Designing a minibinder against a Streptomyces autoinducer binding domain

The target is an autoinducer binding domain-containing protein from Streptomyces.

Target sequence: MAAPHSTPDLLDAAVQVRRAARDAARARTGFRHVLTALSRVLEYDHASLTRWDPAHRRHTTLAGTYPEHATAYIENRLHHDPVFAVLHHPARGGLWLTDVPAPLLAASPGFTDVLRPLGIAGGVAQCLFTAEGRYAGMLNLSTRRPRRAPDAARAALTLLTESLAAPEAPPDGPPPDPRTPPAAPAPE

Starting binder: SDEERLRRLLRQFEAAFRRLVRLFRAGAFENPRLYRAIRRTLARAQRLLDQLERTQARIARAAA

Predicted structure:
Amino acid sequence: MAAPHSTPDLLDAAVQVRRAARDAARARTGFRHVLTALSRVLEYDHASLTRWDPAHRRHTTLAGTYPEHATAYIENRLHHDPVFAVLHHPARGGLWLTDVPAPLLAASPGFTDVLRPLGIAGGVAQCLFTAEGRYAGMLNLSTRRPRRAPDAARAALTLLTESLAAPEAPPDGPPPDPRTPPAAPAPE
Amino acid sequence: SDEERLRRLLRQFEAAFRRLVRLFRAGAFENPRLYRAIRRTLARAQRLLDQLERTQARIARAAA
Repeated sequence: MAAPHSTPDLLDAAVQVRRAARDAARARTGFRHVLTALSRVLEYDHASLTRWDPAHRRHTTLAGTYPEHATAYIENRLHHDPVFAVLHHPARGGLWLTDVPAPLLAASPGFTDVLRPLGIAGGVAQCLFTAEGRYAGMLNLSTRRPRRAPDAARAALTLLTESLAAPEAPPDGPPPDPRTPPAAPAPE
Repeated sequence: SDEERLRRLLRQFEAAFRRLVRLFRAGAFENPRLYRAIRRTLARAQRLLDQLERTQARIARAAA
């Protein structure tokens, strides 16, 4: 993006994402509409929204467009990836593929074994934390071209993380650990 | 009025959002002081979005 996004356009997109996320959480379904609304913030070729399941120490896909083997990696292996350790911090914005140092990228099975064979050369991974600091899941967006997203899109995505982390109603499961997932997922 | 409040909230949100963009541009993740500024600015922007949504809902109810 050569010019900055219009703030009113991004505000409209952010409001739509927030509404879609609330509606999906309340209905416990329809998370594909969250991904559709997110396309107004950032174009993507693939997207995935997941929830962390602390009881089973894995991610569960709420909505996604990735092929089955990439989805399986995201659900079962991503939290062990060295890239995950870098991005798993409540105040951190998304980690954009074009910003990852080459040695870290070469050490990442998520990139070398999953993303690169799919022709993916850009995108972002964003850990989602609730307002209370509980790790809730991840957003992954992928692009085939190695584009650097504008700072406005980066900021908008970070602004939306609490909405994307909102619990489904009624919530069920063990009490969350607000600081980190257990050792089998990510460090910290 | 609710329309005047909406316009004021939009200007305030735009200012907070531009500040957030500047902080991201400055590489705030590498500097703990700038990182705290990101946290504060995010919280403000989120509160403004809440107020915008509530104000829009009041306008919509009044129009029904």

Every structure and outcome here comes from a computer prediction, and none has been measured in the lab.

1. Is predicted binding gained or reduced with F29→S? Neither; it's about unchanged. F29, in the loop between the binder's two helices, rests against target R92 and G93, while serine finds no lasting contact. The ring therefore seems dispensable. The starting binder remains the parent sequence, the best design so far, which is replaced only when a step improves on it.

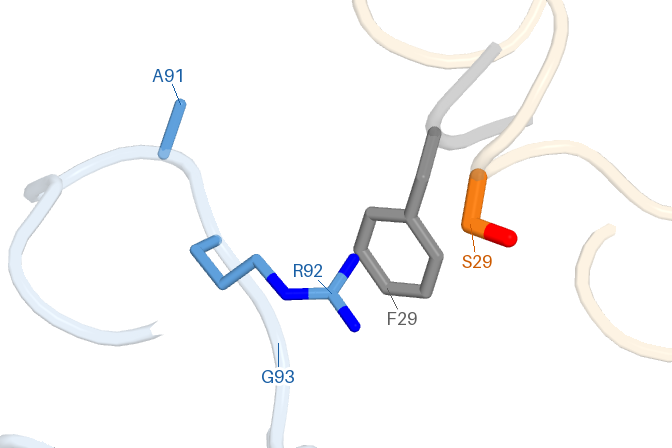
F29→S beside target A91, R92 and G93, with the old side chain in gray, the new one in orange and target residues in blue. In every panel, a dashed line is a polar contact in that particular model; a bond that most other predictions lack is treated as absent in the text.

2. If the F17→L/Q46→M variant were made, would it lose grip on the target? Yes, its predicted grip would loosen sharply. In the first helix, F17 nestles among target L10, A152, A155 and A156, whereas leucine only grazes L10 and A155. In the second, methionine touches target L159 but cannot make glutamine's hydrogen bond to that residue's backbone. Binder L49 also loses target L159. Either mutation could be responsible.

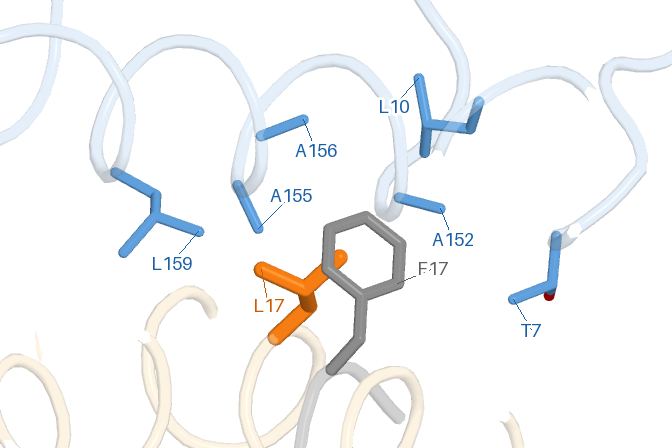
F17→L among target L10, A152, A155 and A156.

3. Any binding benefit from F29→Y/L49→H? None. The pair is a large predicted liability. The variant cannot be placed reliably on the target, so its contacts are unknown. In the parent sequence, second-helix L49 lies against target R18 and L159. Polar histidine may suit that greasy contact poorly, though its effect can't be separated from the loop mutation.

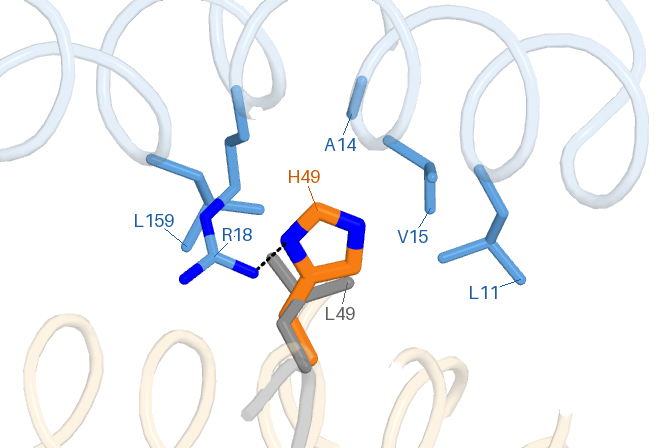
L49→H near target A14, V15, R18 and L159.

4. Is A45→L/Q46→F worth making in the binder? Probably not; binding is predicted to fall. Leucine reaches target L159 better than alanine does, and phenylalanine meets target L159 and E162. However, Q46's hydrogen bond disappears, and binder V21 slips off target A152. The added hydrophobic contact apparently fails to cover those losses.

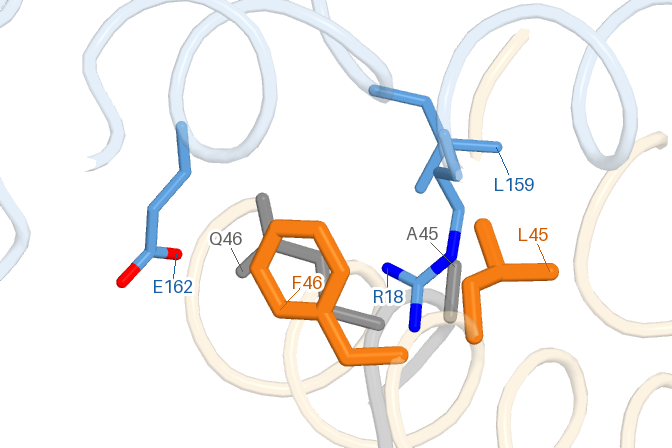
A45→L/Q46→F with target R18, L159 and E162.

5. Does predicted binding rise or fall with F17→Y/V21→F? It falls steeply. In the parent sequence, these first-helix residues fit closely against the target helix around A152. Both mutations add bulk, and tyrosine brings a hydroxyl that is costly to bury without a partner. Crowding is plausible, but the modelled complex is too uncertain to show it.

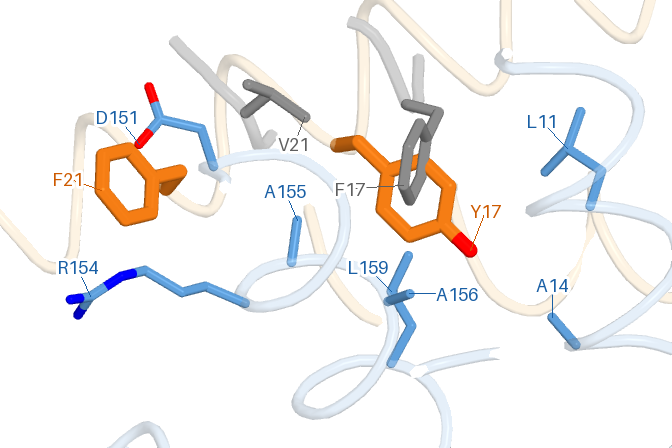
F17→Y/V21→F near target D151, A155, A156 and L159.

6. Would an L10→E/L42→E variant lose its grip? No, its modelled grip stays about the same. Glutamate at first-helix position 10 still leans on target L11. At second-helix position 42, it keeps target T158 but lets go of L159. Glutamate's carbon stem may stand in for part of each leucine.

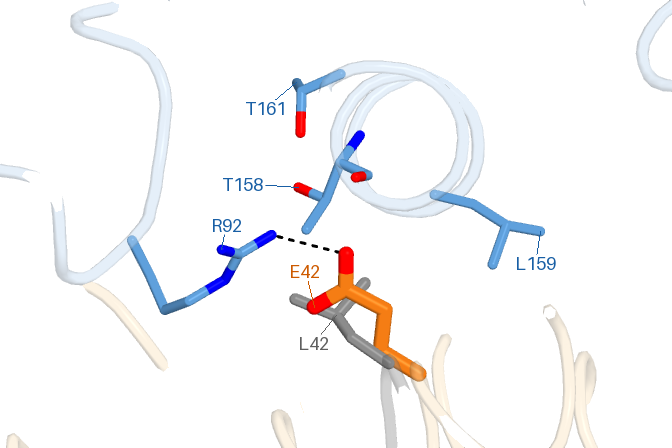
L42→E beside target R92, T158 and L159.

7. Is there any binding benefit from L42→W/Q46→W? None; a large loss is predicted, with no trustworthy arrangement of the complex to inspect. The original side chains sit against target T158 and L159, where there may be too little room for both tryptophans. The glutamine that bonds to the target backbone is also gone.

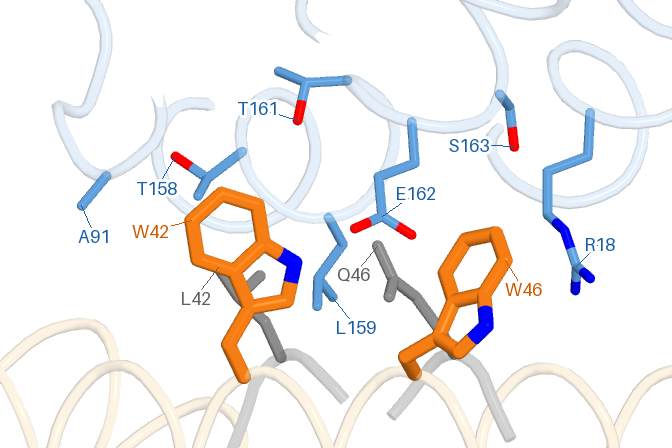
L42→W/Q46→W near target T158, L159 and E162.

8. How about E14→Q/A28→N: is it worth it? Probably not, as weaker binding is expected. First-helix position 14 touches target T7 with either side chain, and loop position 28 has no stable target partner before or after. The contacts don't explain this drop.

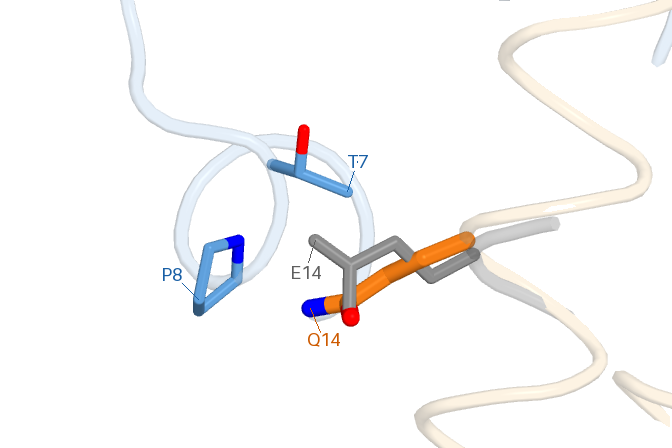
E14→Q beside target T7 and P8.

9. Is binding gained or reduced with F29→K? Neither, according to the prediction. Lysine gives up the ring's contact with target R92 and G93 and puts a positive charge near that arginine. Even this is tolerated, perhaps because a flexible side chain in a loop can turn toward water.

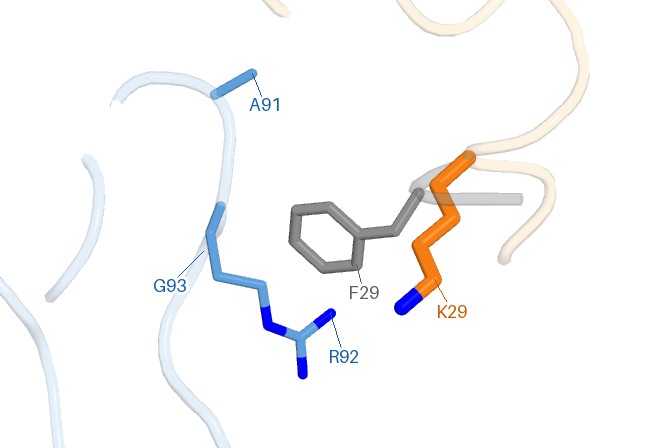
F29→K beside target A91, R92 and G93.

10. If the binder carried L10→H/L42→F, would its grip weaken? Yes, it is predicted to loosen. Histidine keeps the contact with target L11, while phenylalanine holds target T158 and loses L159. The glutamates in step 6 show the same pattern without harm, so ring shape or bulk at either site may matter more than the lost contact.

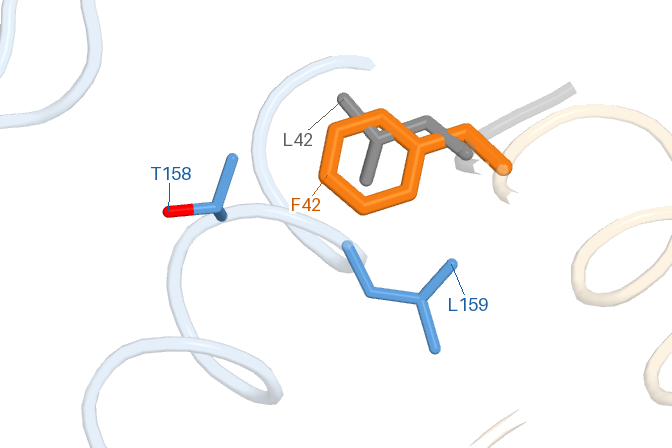
L42→F with target T158 and L159.

11. Does F13→L/L49→W bring any binding benefit? No, it's a predicted liability. Tryptophan keeps target R18 and L159 and spreads onto A14, V15 and L160. Meanwhile, shrinking first-helix F13 retains target L11 but gives up T7 and L159. Binder E14 loses target T7, which binder R18 picks up, and binder F17 loses target A152. The wider footprint at position 49 may come with a poorer fit along the first helix.

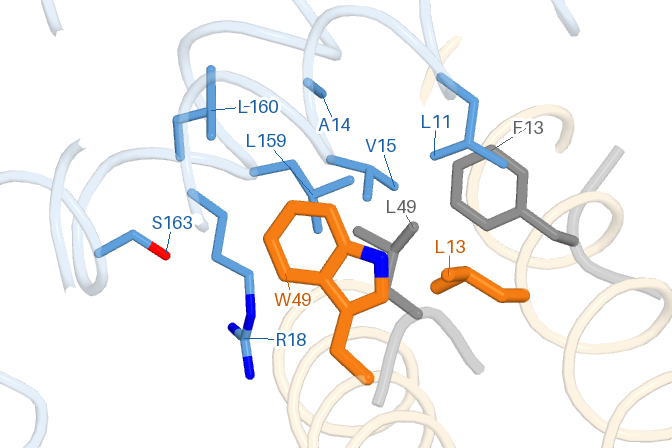
F13→L/L49→W among target L11, A14, V15, R18 and L159.

12. Is L10→T worth trying in the binder? Probably, yes. A gain in binding is predicted, and this variant becomes the parent sequence. Threonine only brushes target L11, where leucine makes fuller contact, so the contacts offer no clear explanation. A smaller side chain might let the neighboring residues settle more comfortably.

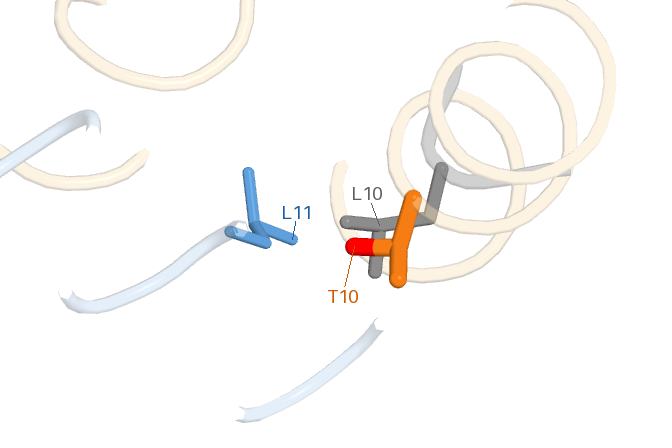
L10→T beside target L11.

13. Does E14→W raise or lower predicted binding? Neither; it holds about level. Tryptophan lies against target L10 in place of T7, while binder V21 loses target A152. These changes may offset each other, and the parent sequence keeps E14.

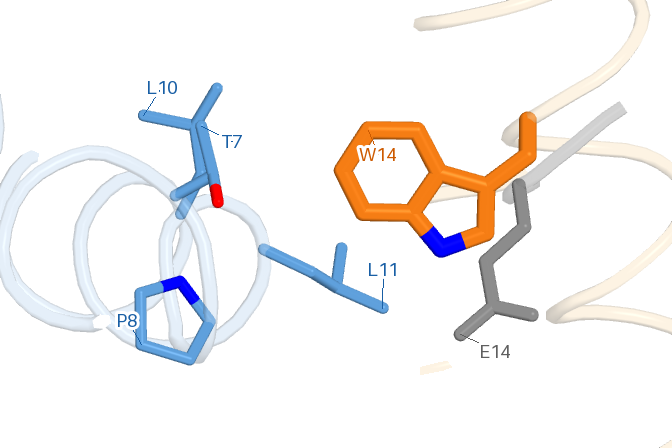
E14→W near target T7, P8, L10 and L11.

14. Would the F24→V/L52→I variant lose grip on the target? No, its predicted grip would tighten, and both mutations are carried forward. Late in the first helix, valine keeps target R154 and A155 and trades T158 for D151, while binder F29 now reaches target T158. In the second helix, isoleucine preserves leucine's contact with target L11. Removing the ring may let the loop move closer, but neither mutation is tested alone.

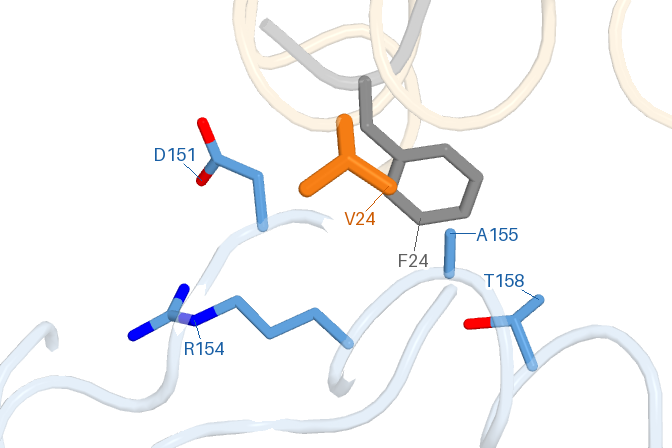
F24→V among target D151, R154, A155 and T158.

15. Any binding benefit from R22→A/A45→L? No benefit and no harm are predicted. Binder position 22, in the first helix, has no persistent target contact either way. Leucine turns a glancing touch on target L159 into a fuller one, and binder Q46 gains a hydrogen bond to target R18. These additions aren't enough to replace the parent sequence.

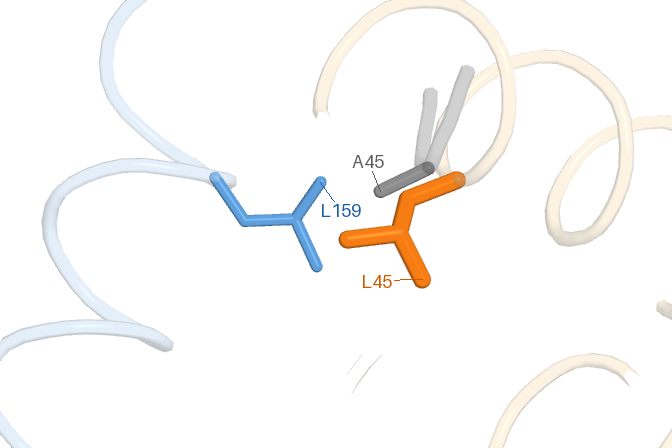
A45→L beside target L159.

16. Would E14→R/Q46→N be worthwhile? Not for binding; little change is expected, and neither is kept. Arginine swaps contact with target T7 for a salt bridge to target D9. Asparagine loses target E162 but preserves the hydrogen bond to the L159 backbone and adds one to target R18. The shorter amide seems able to do glutamine's job.

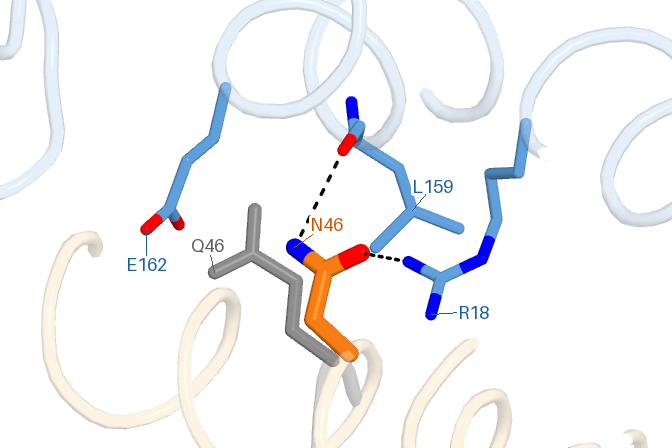
Q46→N with target R18, L159 and E162.

17. Is predicted binding gained or reduced with I38→M/A45→L? Gained, and both mutations join the parent sequence. In the second helix, methionine just reaches target T158, whereas isoleucine has no regular partner. L45 again settles on target L159, and binder Q46 bonds to target R18. Binder V21 and R25 gain contact with target A155 and D151, respectively, as binder V24 leaves target R154. Since A45→L brings no gain in step 15, the benefit may depend on methionine or on the combination.

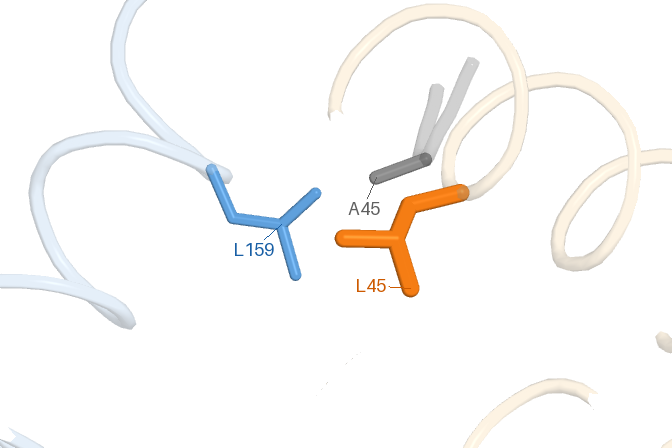
A45→L and its target neighbor L159.

18. If F29→N/L45→N were made, would the binder lose grip? No, its computed grip stays about the same, so the parent sequence stands. N29 hydrogen bonds to target T158 and, backbone to backbone, to target G93, while N45 still touches target L159. Binder P32 and Y35 gain target H89 and R92, respectively, but binder E30 nears the like-charged target D99 and binder V21 loses target A155. The gains and costs may balance.

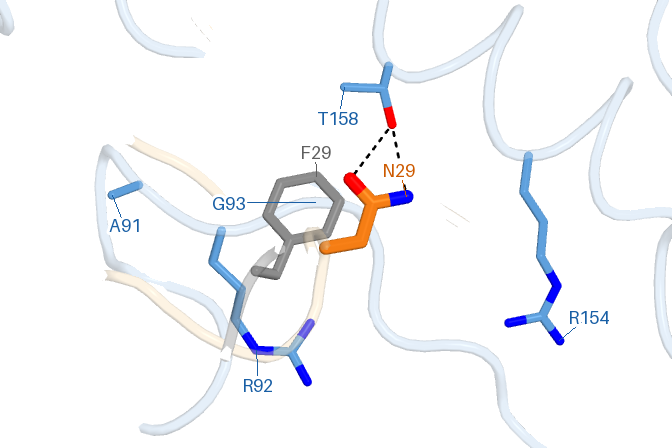
F29→N near target R92, G93 and T158.

The best design overall comes from step 17. It carries L10→T/F24→V/I38→M/A45→L/L52→I and is predicted to bind far better than the starting binder, with a confidently modelled interface.

Final binder: SDEERLRRLTRQFEAAFRRLVRLVRAGAFENPRLYRAMRRTLARLQRLLDQIERTQARIARAAA

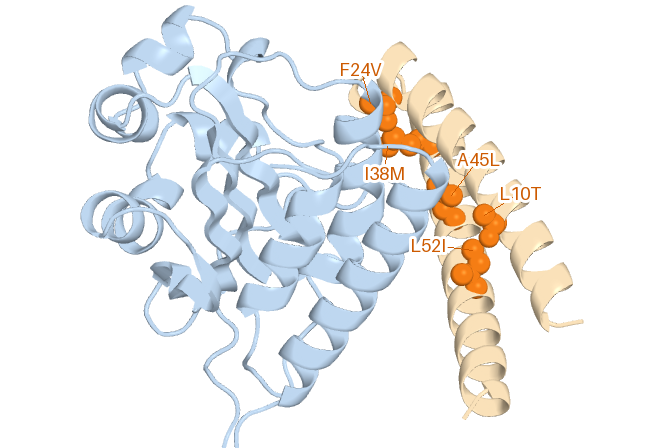
The final complex, with the target in pale blue, the binder in pale orange and side chains that differ from the start as orange spheres.

What does this target want from a binder? The predictions favor a hydrophobic core, with binder F13, F17, L20, V21 and L49 covering the patch around target L10, L11, A155, A156 and L159. Phenylalanine looks safest at 13 and 17, valine at 21 and leucine at 49, although the evidence comes from paired mutations. Position 46 appears to favor an amide, glutamine or asparagine, that can bond to the backbone of target L159. Around this core, binder R25 forms a salt bridge with target D151, binder D50 with target R18, and binder E53 with target R18 and R22, though no step tests these.

The predictions also favor threonine at binder position 10, V24 together with I52, and M38 together with L45. Loop position 29 tolerates several polar side chains. What they disfavor is adding rings around the core: every variant with a new aromatic side chain at 21, 42, 46 or 49 fares worse, even when that side chain touches more of the target.